The binder covers a patch of strands and loops on its target, a cupin domain-containing protein from Bacteroidota. This surface mixes exposed backbone, nonpolar side chains and charged groups. Every structure and binding outcome here is computed; none was measured.

Target sequence: MNNSKFAQMNQLPHLQVGNLKLFPFAGDKLMTVQADLPKGSIAAKHSHPHEQMSYVVKGQVKVRMKGEEFTLSQGGVVHFPSNEEHELEAVEDTLLLDIFTPVREDFIQKLKEAAK

The starting design and first lead, a helical minibinder of 90 residues: MNKKIQKILDEFVEEMAPVALASEEVDEAMLQKQIKKLKKLSEEEQKLFKKQALEYMKQDPEILSKESLEYIAKVLAKTILVEAREKAAQ

## Trial 1

What does Met57Tyr/Tyr71Leu/Arg85Lys do to the binder?

Result: Predicted affinity falls sharply. The original residues hydrogen-bond to the backbone of target Gly18, Lys45 and Lys39, respectively, and binder Tyr71 also bonds to target Glu87. Leucine lacks tyrosine's hydroxyl, a plausible cost, but the variant cannot be placed reliably on the target and no mutation is isolated.

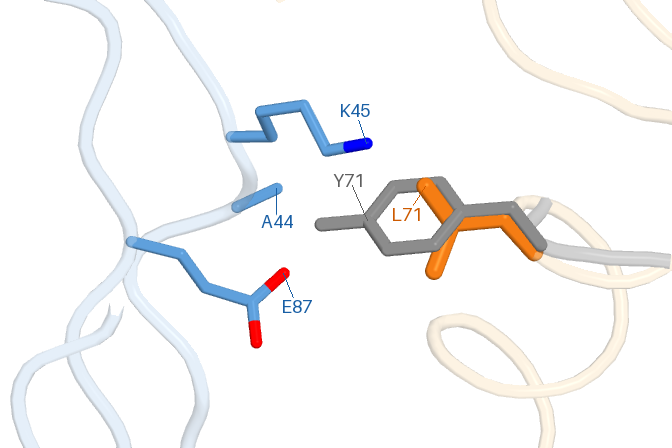
Tyr71Leu overlaid on the earlier pose, with the old side chain gray, the new one orange, and target Ala44, Lys45 and Glu87 blue. These views use one predicted model apiece and draw its polar contacts as dashes; the text follows the consensus of the predictions, so the two can differ.

## Trial 2

How does Lys58Asn, in a binder loop, fare?

Result: It comes out ahead in the prediction and becomes the current lead. Lysine rests against target Gln16, whereas asparagine hydrogen-bonds to that residue's backbone. A short amide probably suits this exposed strand better than a long, flexible chain.

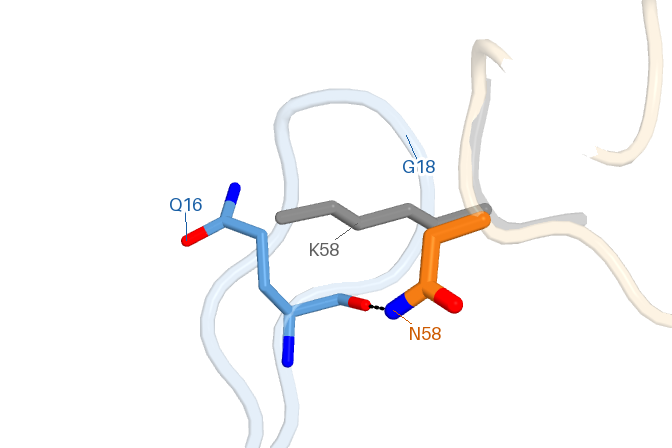
Lys58Asn beside target Gln16 and Gly18.

## Trial 3

What happens when Glu67Tyr/Lys78Tyr replaces charges with rings?

Result: The predicted effect is strongly negative. Binder Glu67 forms a salt bridge with target Lys45, while binder Lys78 lies along target Ile42 and pairs with Glu89. Neutral tyrosines cannot keep those bridges, which may explain why no dependable complex emerges.

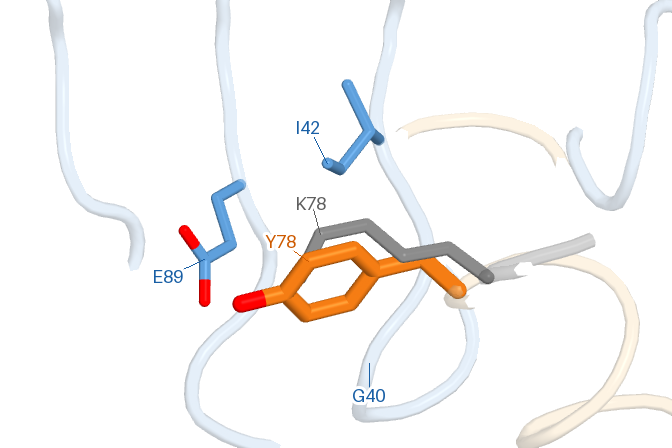
Lys78Tyr with target Gly40, Ile42 and Glu89.

## Trial 4

What follows from Leu64Glu/Tyr71Gly?

Result: This is expected to be a much weaker binder, and its placement is uncertain. Glutamate puts a charge where leucine, in helix 4, meets nonpolar target Ala44. Glycine removes the ring that lies against target Lys45 and Glu87, and may also loosen helix 5.

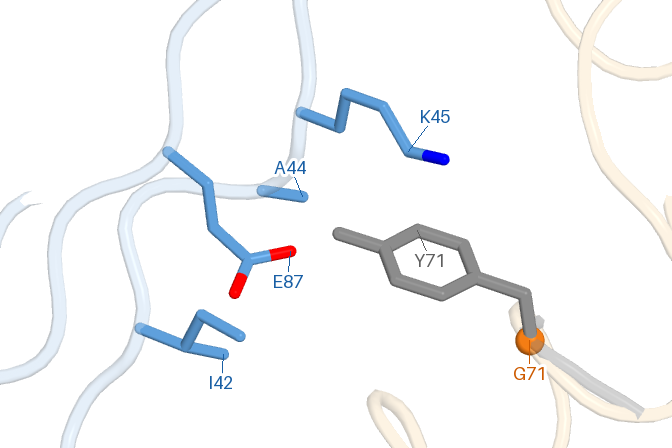
Tyr71Gly overlaid on the earlier pose, with target Ile42, Ala44, Lys45 and Glu87.

## Trial 5

How does Asp60Ser/Ile63Pro/Tyr71Ala compare with the current lead?

Result: It comes out far behind in the prediction. In the current lead, Asp60 forms a salt bridge with target Lys110, and Ile63 touches target His46. The new contacts are unresolved, but losing that charge, putting proline in a helix and removing the tyrosine ring could each contribute.

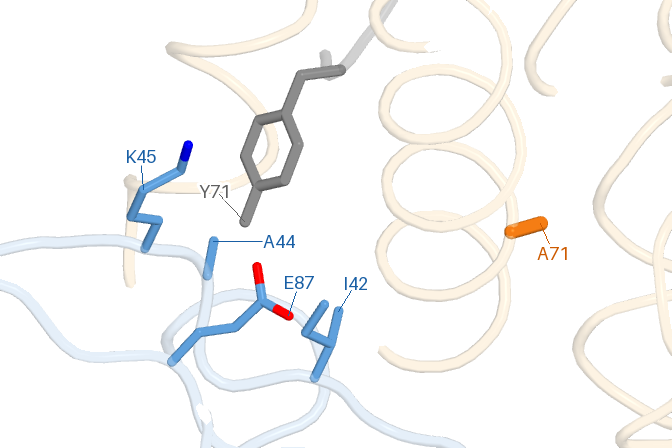
Tyr71Ala on the earlier pose, near target Ile42, Ala44, Lys45 and Glu87.

## Trial 6

What does Leu64Tyr do on its own?

Result: Predicted affinity falls. Tyrosine keeps leucine's contact with target Ala44 and reaches Lys45 and His46, while binder Gln59 settles against target Val17. However, binder Ile63 loses target His46, so the larger ring may gain its contacts at a neighbour's expense.

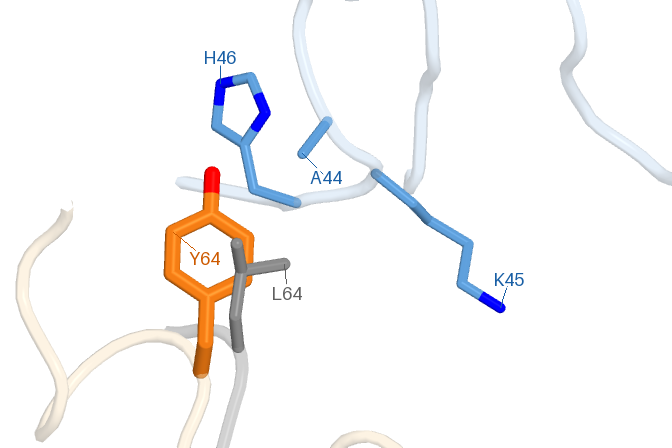
Leu64Tyr beside target Ala44, Lys45 and His46.

## Trial 7

What comes of reversing a charge in helix 3 with Glu43Lys?

Result: The mutation is predicted to be tolerated, with little change, and is not kept. Neither side chain makes lasting contact with the target, which probably explains the indifference.

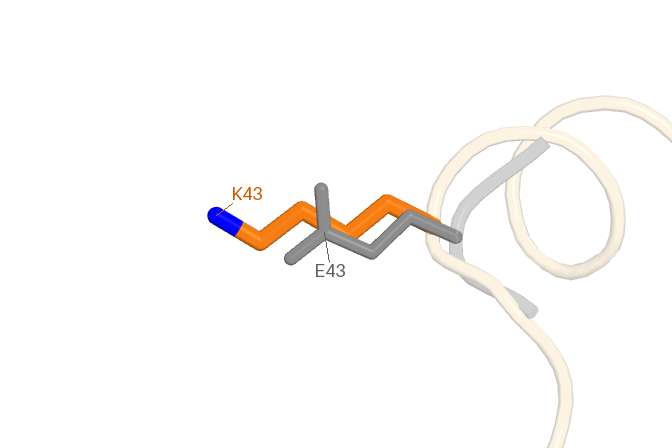
Glu43Lys, with no target residue close enough to draw.

## Trial 8

How does the binder respond to Asn58Leu/Leu64Phe/Glu83Ser?

Result: The combination is predicted to be severely damaging. Leucine's side chain cannot reproduce asparagine's hydrogen bond to target Gln16, and phenylalanine adds bulk near target Ala44. Binder Glu83 only grazes target Asn19, making it a less obvious suspect, though the variant has no reliable placement to check.

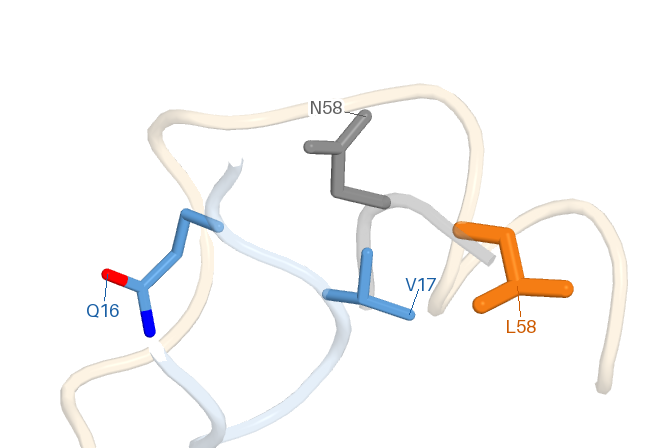
Asn58Leu overlaid on the earlier pose, with target Gln16 and Val17.

## Trial 9

What is the effect of Met57Tyr/Leu64Glu/Tyr71Asp?

Result: Predicted affinity falls steeply, leaving no convincing bound arrangement. Aspartate replaces a hydrogen-bond donor beside target Glu87 with a potentially repulsive charge. The mutations facing target Gly18 and Ala44 may share the blame.

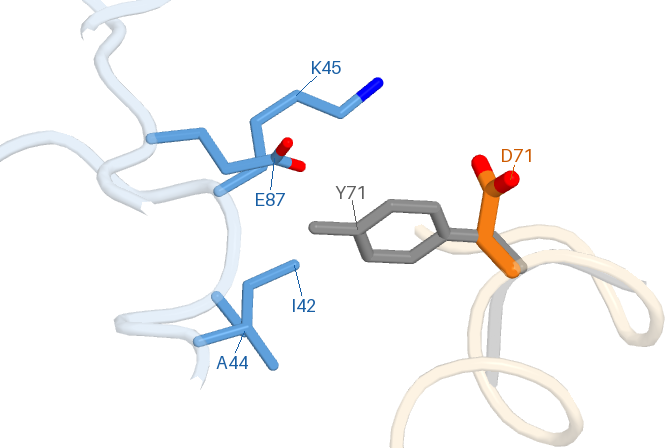
Tyr71Asp on the earlier pose, near target Ile42, Ala44, Lys45 and Glu87.

## Trial 10

How does Lys78Arg, in helix 5, compare?

Result: Predicted affinity holds about level, so lysine stays. Arginine preserves the contact with target Ile42 and the salt bridge to Glu89, and also reaches Gly40. Either long, positive side chain seems to serve.

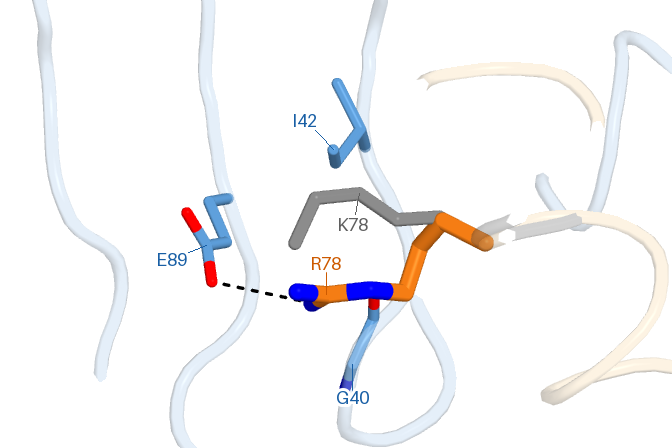
Lys78Arg with target Gly40, Ile42 and Glu89.

## Trial 11

What happens with Asn58Ile/Leu64Phe?

Result: The pair is expected to give a far weaker binder, whose position on the target is unclear. As in trial 8, the amide that bonds to target Gln16 disappears and a ring replaces leucine near target Ala44. Such a drop therefore needs no change at binder position 83, but the effects at 58 and 64 remain entangled.

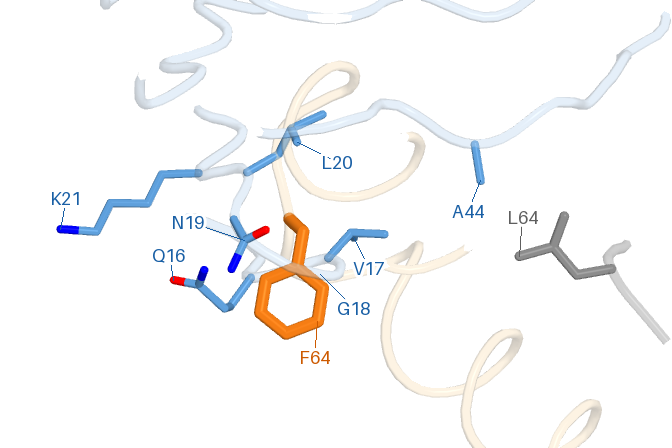
Leu64Phe overlaid on the earlier pose, with target Gln16, Val17, Gly18, Asn19, Leu20, Lys21 and Ala44.

## Trial 12

Where does Ala17Leu/Glu67Gln leave the design?

Result: Predicted affinity rises, and both mutations join the current lead. Binder Glu67 pairs with target Lys45 but also sits near negatively charged target Glu85; glutamine only brushes them here. Relieving that repulsion may outweigh losing the salt bridge, although binder Glu86 now approaches another like charge, target Asp93. Binder position 17 has no persistent target contact before or after, but could act indirectly.

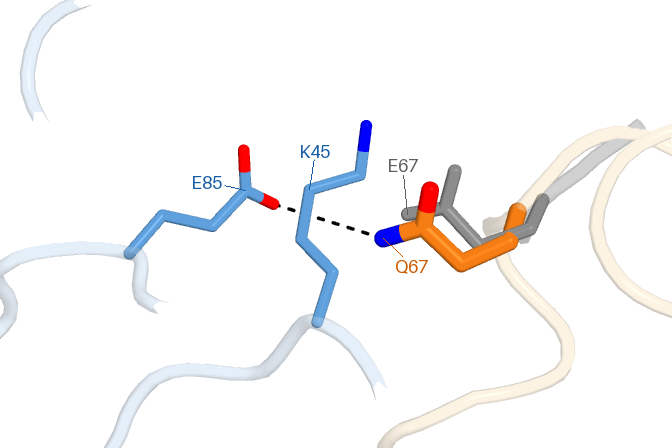
Glu67Gln near target Lys45 and Glu85.

## Trial 13

What does Thr79Leu/Val82Leu do in helix 5?

Result: The predicted effect is heavily negative. Binder position 79 gives up touching target Asn19, and the hydrogen bond its backbone makes there, for contact with Gly18. Leu82 keeps target Asn19, Gly40 and Ser41 but loses Pro38. Binder Val75 and Glu86 also part from target Ala44 and Pro38, respectively, suggesting that the bulkier leucines unseat the helix.

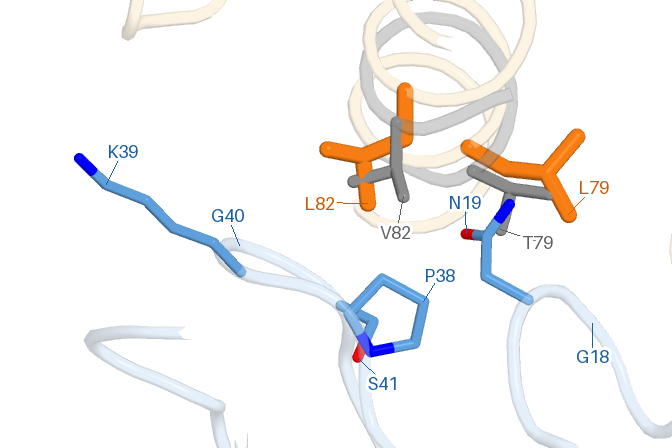
Thr79Leu/Val82Leu with target Gly18, Asn19, Pro38, Lys39, Gly40 and Ser41.

## Trial 14

How does Lys78Arg fare now that the current lead carries Leu17 and Gln67?

Result: It comes out roughly even in the prediction and is not adopted. Arginine retains target Ile42 and Glu89, and now both touches Gly40 and hydrogen-bonds to its backbone. An extra modelled bond does not guarantee a gain.

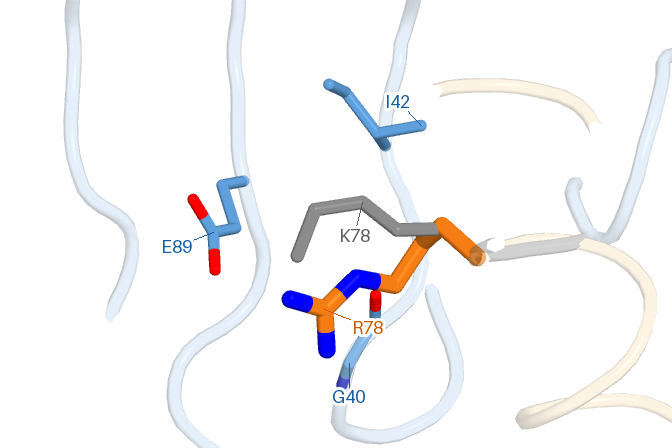
Lys78Arg beside target Gly40, Ile42 and Glu89.

## Trial 15

What comes of Gln59Met/Leu64Tyr/Thr79Asn?

Result: The set is predicted to be advantageous and becomes the current lead. Where glutamine only skims the surface, methionine nestles against target Val17 and Gly18. Tyr64 touches target His46 as well as Ala44, this time without displacing binder Ile63, and Asn79 preserves threonine's interactions with target Asn19. Since Leu64Tyr alone fell behind, methionine's nonpolar fit is a plausible source of the gain, but it is not isolated.

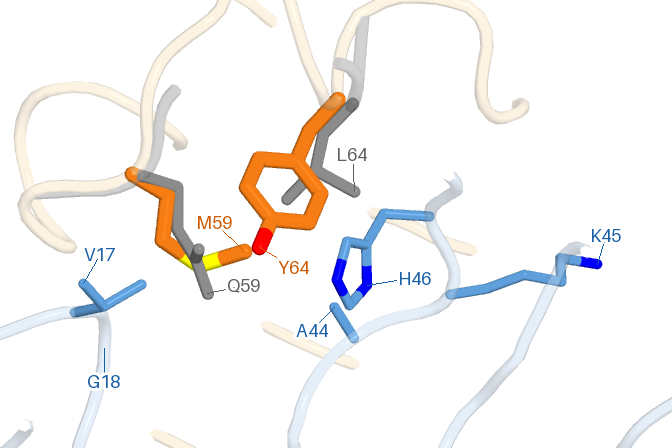
Gln59Met/Leu64Tyr with target Val17, Gly18, Ala44, Lys45 and His46.

## Trial 16

How does Leu48Glu/Met59Tyr affect the design?

Result: The variant is expected to be a weaker binder. Tyr59 keeps target Val17 and Gly18, reaches Ala44, and hydrogen-bonds to the backbone of Ile42 and Ala44, while binder Asn79 no longer sits snugly against target Asn19. These contacts do not readily explain the decline. Binder position 48 has no lasting target contact, but a charge there might disturb the fold.

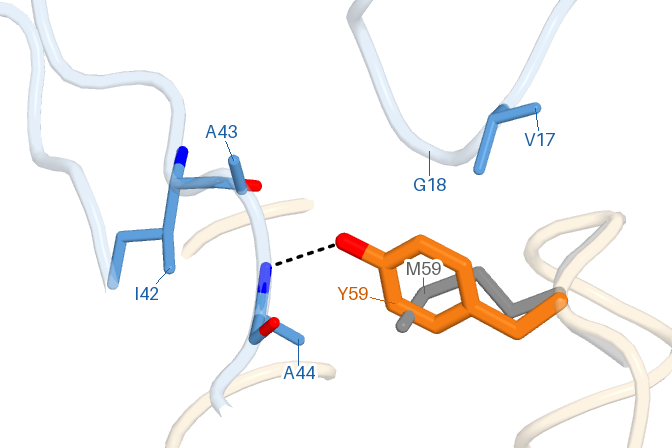
Met59Tyr among target Val17, Gly18, Ile42, Ala43 and Ala44.

## Trial 17

What does Met59Glu do by itself?

Result: Predicted affinity falls a long way. Glutamate still touches target Val17 but loses Gly18. Binder Asp60 loses its salt bridge to target Lys110, binder Val75 leaves target Ile42, and binder Glu86 nears negative target Asp93. A charge seems ill suited to this nonpolar spot and may shift the surrounding interface.

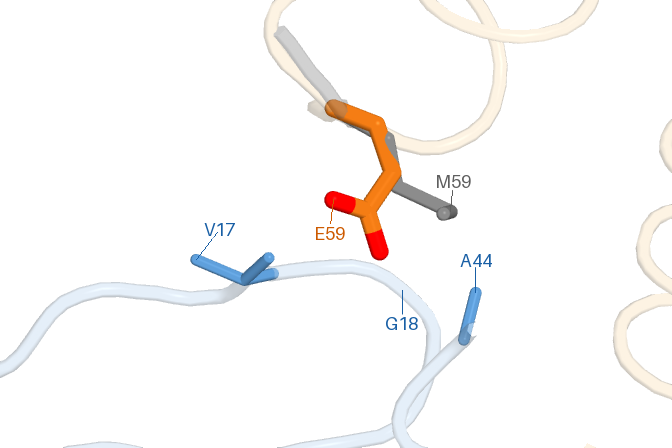
Met59Glu beside target Val17, Gly18 and Ala44.

## The final design

The best design comes from trial 15 and carries Ala17Leu/Lys58Asn/Gln59Met/Leu64Tyr/Glu67Gln/Thr79Asn. It is expected to be a far stronger binder than the start, and its interface is modelled with confidence.

Final sequence: MNKKIQKILDEFVEEMLPVALASEEVDEAMLQKQIKKLKKLSEEEQKLFKKQALEYMNMDPEIYSKQSLEYIAKVLAKNILVEAREKAAQ

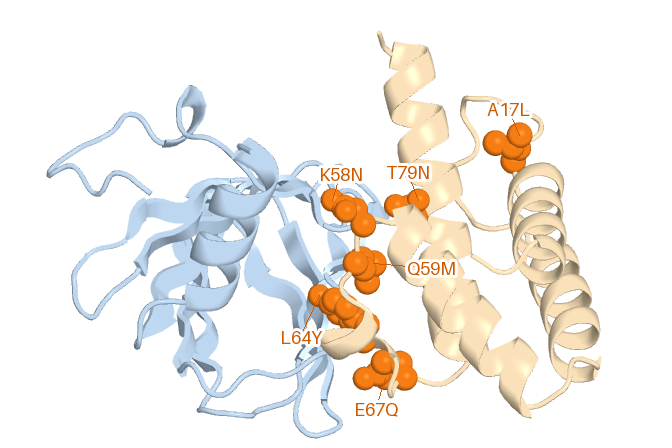
The final complex, with the target pale blue, the binder pale orange, and side chains that differ from the start as orange spheres.

## What this target wants from a binder

Along target Gln16 to Gly18, the predictions favor a backbone hydrogen bond from binder Met57, a short amide at 58 and a flexible nonpolar side chain at 59, rather than glutamate. Nearby, binder Asp60 pairs with target Lys110. Binder Ile63 and Tyr64 cover target His46, though that tyrosine comes out ahead only in combination. Neutral glutamine appears to suit binder position 67, and in the final model it hydrogen-bonds to target Glu85 and the backbone of Lys45.

On the binder's helix 5, the predictions favor a long, positive side chain at 78, facing target Ile42 and Glu89, and compact residues at 79 and 82, against the target loops around Asn19 and Gly40. They also favor keeping binder Tyr71 against target Lys45 and Glu87: every variant lacking it falls far behind, although each carries other mutations. They argue against paired leucines at binder positions 79 and 82, against a nonpolar 58 combined with Phe64, and against assuming that a larger side chain helps simply because it touches more of the target.